The target is a DUF4248 domain-containing protein from Bacteroidaceae: MFDGLPEKGYICIKTKRTYMENFQIRSYGKSELALCYSPDITESAARRKLMRWIDRKPGLMGAMRAAGYNELSHTFLPLEVKLIVEALGEP

The starting binder is an antibody Fv: VH: QVQLVQSGAEVKKPGASVKVSCKAFGYTYTFYLIHWVRQAPGQGLEWVGWIIPQYNVTNYAQKFQGRVTMTRDTSISTAYMELSRLRSDDTAVYYCARSPLETTYGFYLDYWGQGTMVTVSS VL: DIQMTQSPSSVSASVGDRVTIACRASQSVGSKLNWYQQRPGKAPQLLIYAASRLQSGVPSRFSGSGSGTDFTLTINSLQPEDFATYYCQQSSSLPLTFGGGTKLEIK

The predicted pose of the binder on its target:
Amino acid sequence: MFDGLPEKGYICIKTKRTYMENFQIRSYGKSELALCYSPDITESAARRKLMRWIDRKPGLMGAMRAAGYNELSHTFLPLEVKLIVEALGEP
Amino acid sequence: QVQLVQSGAEVKKPGASVKVSCKAFGYTYTFYLIHWVRQAPGQGLEWVGWIIPQYNVTNYAQKFQGRVTMTRDTSISTAYMELSRLRSDDTAVYYCARSPLETTYGFYLDYWGQGTMVTVSS
Amino acid sequence: DIQMTQSPSSVSASVGDRVTIACRASQSVGSKLNWYQQRPGKAPQLLIYAASRLQSGVPSRFSGSGSGTDFTLTINSLQPEDFATYYCQQSSSLPLTFGGGTKLEIK
């Protein structure tokens, strides 16, 4: 379970029984989104793993900077999330 | 050589839609953004939005939200801008222009299409 | 939105003159400021990006300077082909915004 995430009662782990829960394009905490992609590891490990995937996708970090990416922010903006999902697929 | 070739002039009535195309030549299409910029007769330049063709992600100026749709077909290196519910103040030359996808220098529009005149009149 | 103000709106000059065009941003854009030339009936062409970097193929008589909010385009020894409209453009934040233009005319 995610500690420190917004209180939404939402977990990014999809189950086969909840297929009506589409991944939403919205603002996400960087750890929040990272744990959606890698739910079984620590927050910091998940963030580093997600950032490595982003860095390896041709032009993706450039696109994120074009969208206003701020490396000091704890949050991905909605357009940044859309870019990540388009490049990496939905979690 | 890098070139952007746009579709021909359009005359439309208020309330109609227009779709302008922009075909790219001479570079790796997926490494660049396509911007759309318009210029009303005798006026300055106004940014409409961009598309990132590799990821099919768009960003529009707020003034055009809900009326503009930018798309692309990467197999023919072509971007499209569709503007709906046209009104007379949409009369302008519409340009496509590219910029590098990654830049520490910000966006710079290094090559431009020739422009497409869109005239909206009753 | 970042507003870009150009001055003067027009300037008359002779071949061989030196011309300076100013551009001011409503907030800092760092060095993310570009200059374009537009000849009548033609698309704009990039002259300078990142405040001072000359685009390939642009003559060295063009130069740019400034950072933050105040920027200058300088054209040394005007040539007949330089009579055009010049636009600055910031790329620090979306939406991208342009200055109102400076029309450079033959005296």

Numbering is sequential along each chain, without an antibody scheme. Antibody residues are marked heavy or light, and all others are the target's.

The site is mostly helical and fairly apolar. A loop at P58 and G59 leads into a helix bearing L60 and the small G62, A63 and A66, while a second helical stretch presents L79, K82, L83, E86 and A87. At the start, CDR-H2 spans both stretches and CDR-H3 rests along the first. All structures and binding changes here are computed from modelled interfaces, not measured.

## Heavy F31D

Heavy F31, in CDR-H1, has no stable contact with the target. Changing it to aspartate leaves predicted binding essentially level. The aspartate makes no lasting contact either, and the start remains the running best.

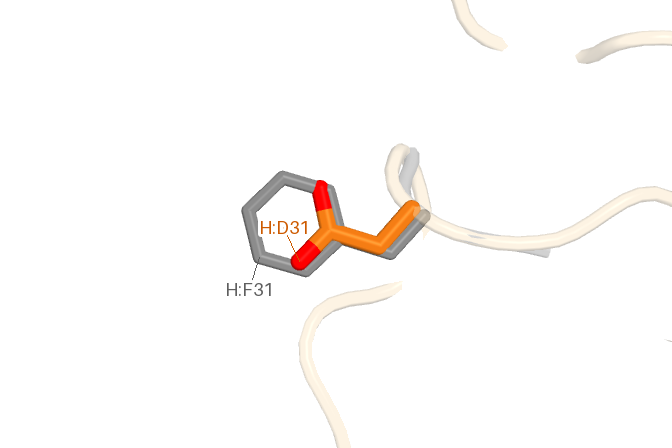
Heavy F31D, with the old side chain gray and the new orange; target residues, blue elsewhere, are too distant to draw. Here and below, any dashes link polar atoms that lie close in one sampled model; the discussion ignores those that don't recur across predictions.

## Heavy F107R

This design puts arginine in place of heavy F107, which lies against A66 from CDR-H3. The result is a large predicted loss. The antibody can no longer be placed reliably, perhaps because an alanine methyl offers nothing to compensate a buried charge.

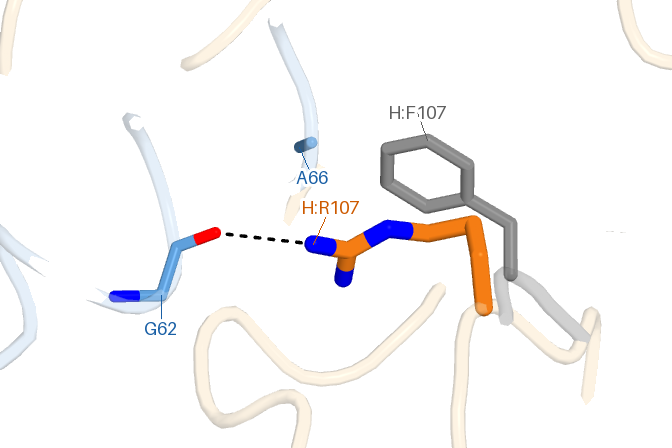
Heavy F107R beside target G62 and A66.

## Heavy Y55R

Heavy Y55, in CDR-H2, hydrogen-bonds to the P58 backbone and sits among L60, L83, E86 and A87. Arginine here brings a predicted loss. The pose is uncertain, but a flexible cation probably replaces the ring poorly in this largely apolar niche, even with E86 nearby.

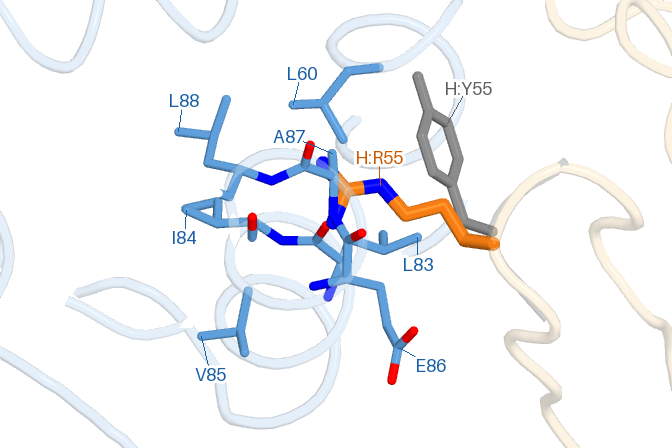
Heavy Y55R laid onto the earlier design's pose, near target L60, L83, E86 and A87.

## Heavy Q54L/E102D/Y105A

Before these changes, heavy Q54 in CDR-H2 grazes P58; in CDR-H3, heavy E102 rests on G62 and heavy Y105 has no regular partner. Together they give a large predicted gain, and all three pass into the running best.

Heavy L54 now covers G59, while heavy D102 and A105 hold no steady contact. Heavy Y55 picks up A63, and heavy V57 lets go of E86. Leucine may suit the exposed backbone at a glycine, but the credit cannot be divided among the changes.

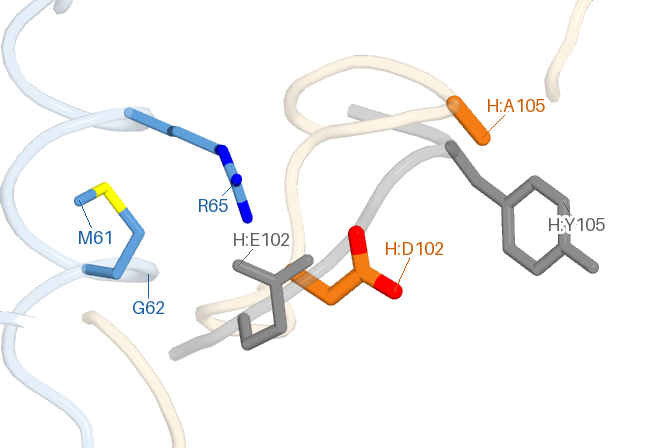
Heavy E102D and Y105A with target M61, G62 and R65.

## Heavy L101R

Heavy L101 of CDR-H3 lies across G59, G62 and A63. With arginine there, the predicted loss is large and no dependable pose emerges. These small residues likely form a shallow patch that welcomes a hydrocarbon but cannot neutralize a charge.

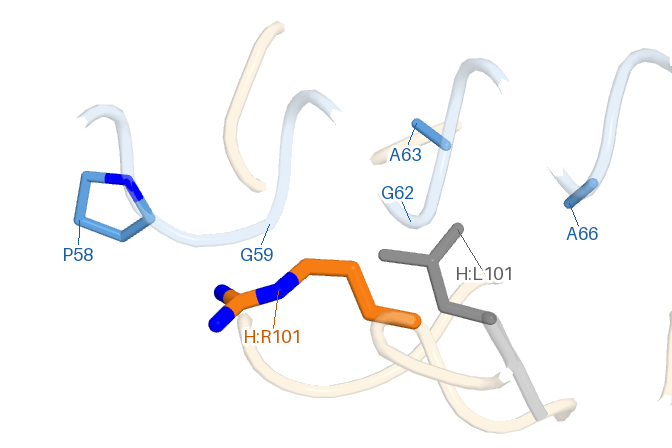
Heavy L101R with target P58, G59, G62, A63 and A66.

## Heavy L33F/W50M/V57Q

Heavy L33 in CDR-H1 brushes A66. In CDR-H2, heavy W50 skims A66, A67 and L79, and heavy V57 sits against L79, K82 and L83. Changing all three produces a large predicted loss, with the binding mode unresolved. Reshaped packing near A66 or a polar amide beside the target's leucines could each contribute.

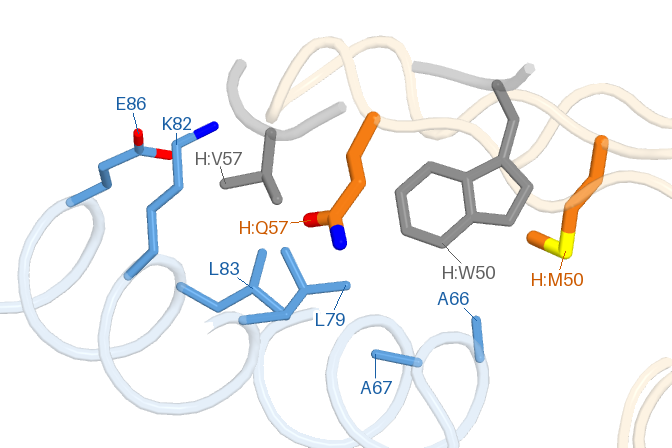
Heavy V57Q and W50M with target A66, A67, L79, K82, L83 and E86.

## Heavy Y55F/V57L/F107I

This design removes the hydroxyl from heavy Y55, the hydrogen-bond partner of P58. It also lengthens heavy V57 against L79, K82 and L83, and trades the heavy F107 ring over A66 for isoleucine. A large predicted loss follows, without a trustworthy pose. All the replacements are hydrophobic, which suggests that shape or the hydrogen bond matters, though the causes cannot be separated here.

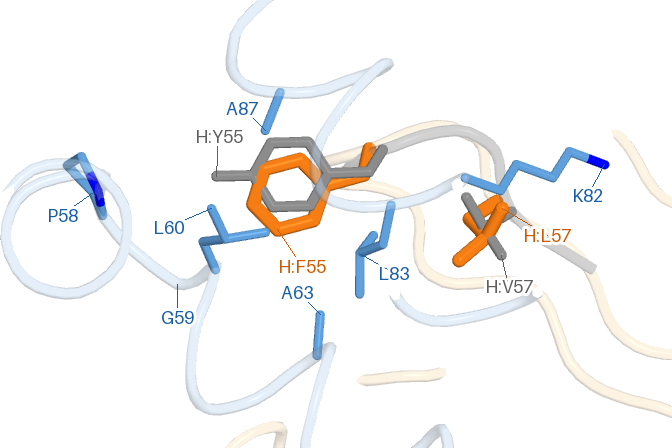
Heavy Y55F and V57L near target P58, L60, K82, L83 and A87.

## Heavy F107L

Leucine now replaces the heavy F107 ring over A66. This is a predicted gain, and the change joins the running best. Heavy L107 keeps the A66 contact, light L94 in CDR-L3 reaches A67, and heavy V57 recovers E86, while heavy Y55 leaves A63. A smaller side chain that is still apolar may let the Fv settle more comfortably on the helix.

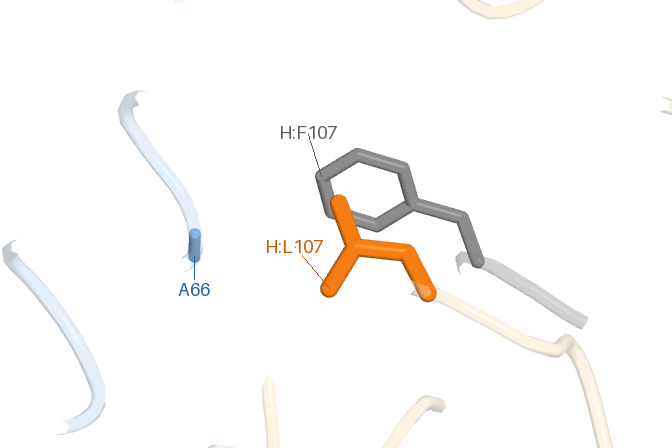
Heavy F107L against target A66.

## Heavy V57L

Heavy V57, currently touching K82, L83 and E86, becomes leucine with no accompanying change. The model predicts a large loss. Leucine contacts L79, K82 and L83 but not E86, and heavy Y55 regains A63. Such modest shifts hardly explain the size of the loss; possibly the extra length disturbs a close fit. This change may also have hurt the earlier triple that contained it.

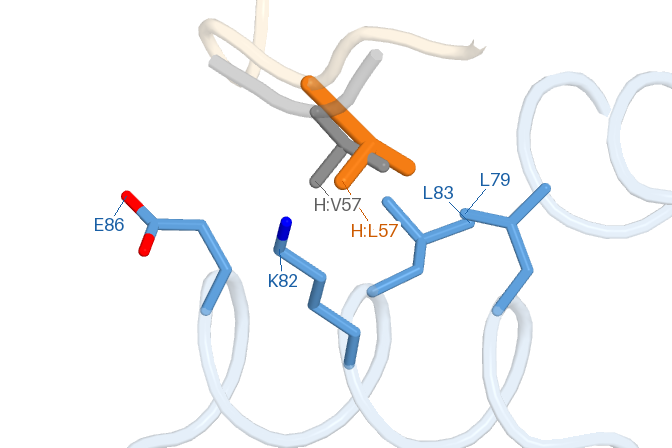
Heavy V57L with target L79, K82, L83 and E86.

## Heavy V57D

Aspartate is next in place of heavy V57, facing K82, L83 and E86. The outcome is a large predicted loss, and the complex has no well-defined arrangement. Any attraction to K82 is presumably outweighed by burying a carboxylate against L83, close to the like-charged E86.

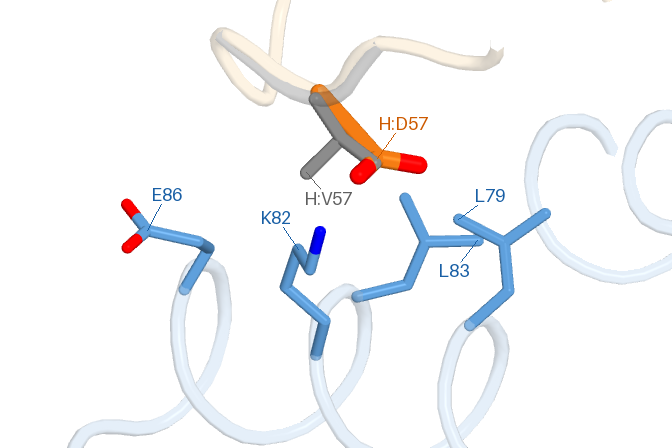
Heavy V57D laid onto the earlier design's pose, with target L79, K82, L83 and E86.

## Heavy Y55V/V57W/T103Y

Heavy Y55 shrinks in its niche between P58, L60 and the second helical stretch, while heavy V57 grows against K82, L83 and E86. Heavy T103 in CDR-H3, just within reach of R65, becomes tyrosine. The combination incurs a large predicted loss and cannot be positioned with confidence. Emptying the tyrosine's niche while crowding its neighbour is a plausible cause, though the CDR-H3 change may contribute.

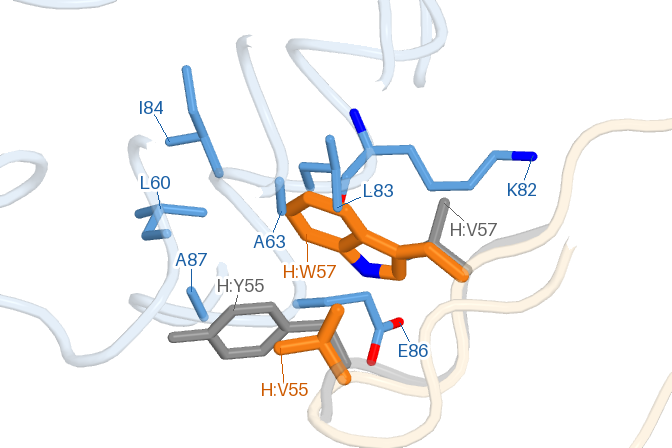
Heavy Y55V and V57W laid onto the earlier design's pose, near target L60, K82, L83, E86 and A87.

## Heavy F31D in a different background

Heavy F31 still lacks a stable target contact when aspartate is tried again. This time there is a predicted gain, and the running best takes the change. Heavy D31 has no steady partner either, so the contacts explain neither the gain nor why it appears only now.

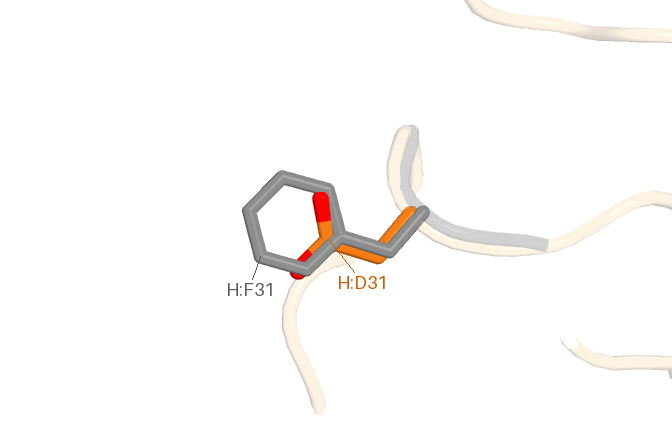
Heavy F31D, with no target residue near enough to draw.

## Heavy Y55M

Heavy Y55 now touches K57, L60, L83, E86 and A87 and retains its bond to the P58 backbone. Substituting methionine leads to a predicted loss. Heavy M55 reaches only L60 and A63, giving up the hydrogen bond and the second helical stretch. Tyrosine seems to bridge the site in a way neither methionine nor arginine can.

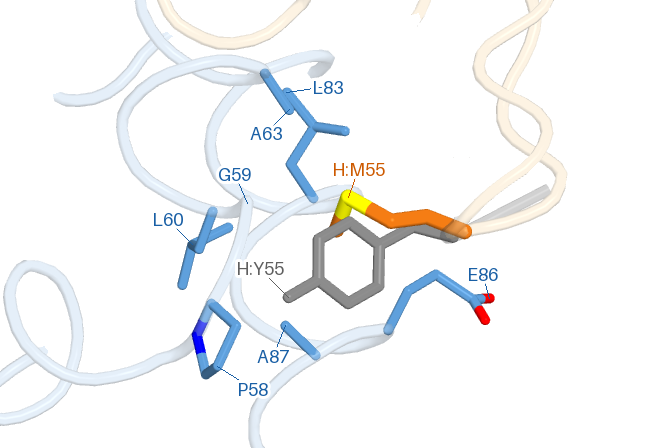
Heavy Y55M near target P58, L60, A63, L83, E86 and A87.

## Heavy L54I

Heavy L54, resting on G59, changes to its isomer isoleucine. Predicted binding is about unchanged, so the running best keeps leucine. The contact moves to P58, suggesting that either side chain can find a comparable seat on this loop.

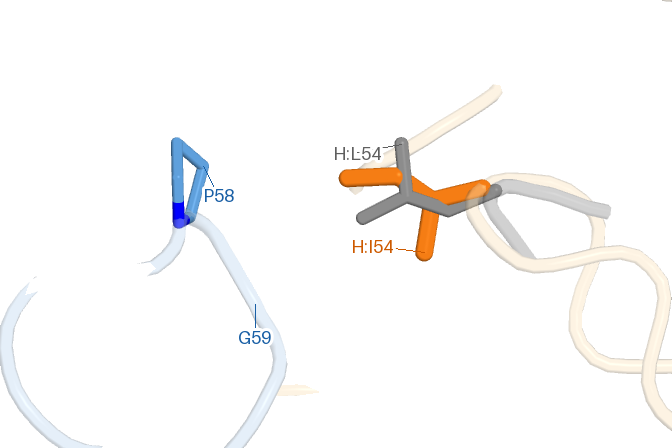
Heavy L54I beside target P58 and G59.

## Heavy L101N

Asparagine replaces heavy L101 over G59, G62 and A63. The design shows a large predicted loss. Heavy N101 holds only G62, and heavy W50 loses A66, although heavy I52 gains L83. Since asparagine is close to leucine in size, this and the arginine result point to a need for apolar coverage.

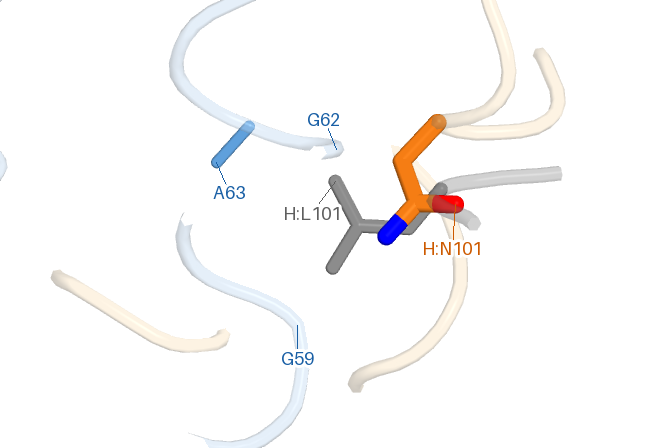
Heavy L101N with target G59, G62 and A63.

## The overall best and what the target wants

The best design of the series carries heavy F31D/Q54L/E102D/Y105A/F107L, with a confidently modelled interface and a large predicted gain over the start.

Its sequence is: VH: QVQLVQSGAEVKKPGASVKVSCKAFGYTYTDYLIHWVRQAPGQGLEWVGWIIPLYNVTNYAQKFQGRVTMTRDTSISTAYMELSRLRSDDTAVYYCARSPLDTTAGLYLDYWGQGTMVTVSS VL: DIQMTQSPSSVSASVGDRVTIACRASQSVGSKLNWYQQRPGKAPQLLIYAASRLQSGVPSRFSGSGSGTDFTLTINSLQPEDFATYYCQQSSSLPLTFGGGTKLEIK

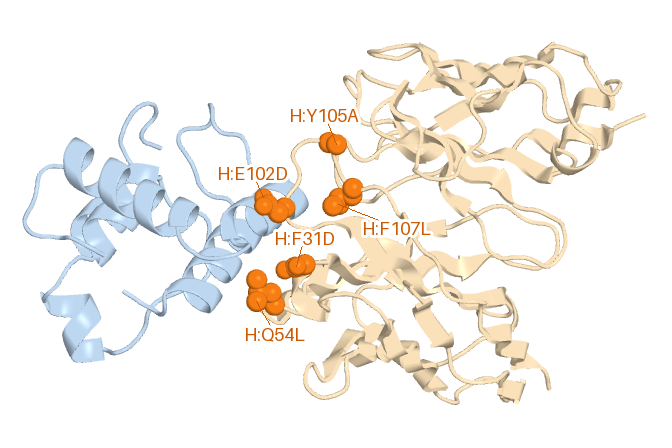
The whole final complex, with the target pale blue, the antibody pale orange and side chains that differ from the start as orange spheres.

The predictions favor a closely fitted, mostly apolar surface built on CDR-H2 and CDR-H3. They prefer tyrosine at heavy 55 to link the P58 backbone with both helical stretches, compact valine at heavy 57 against K82, L83 and E86, and leucine at heavy 101 over G59, G62 and A63. Leucine outranks phenylalanine at heavy 107 on A66, and either leucine or isoleucine serves at heavy 54. Heavy L33, W50, I52, N59 and T104 and light L94 complete the interface, though none is tested alone. Away from the contacts, aspartate at heavy 31 helps only in the later background.

The predictions argue against charge at heavy 55, 57, 101 or 107, a polar amide at heavy 101, giving up the tyrosine at heavy 55, and extra bulk at heavy 57, even a single carbon.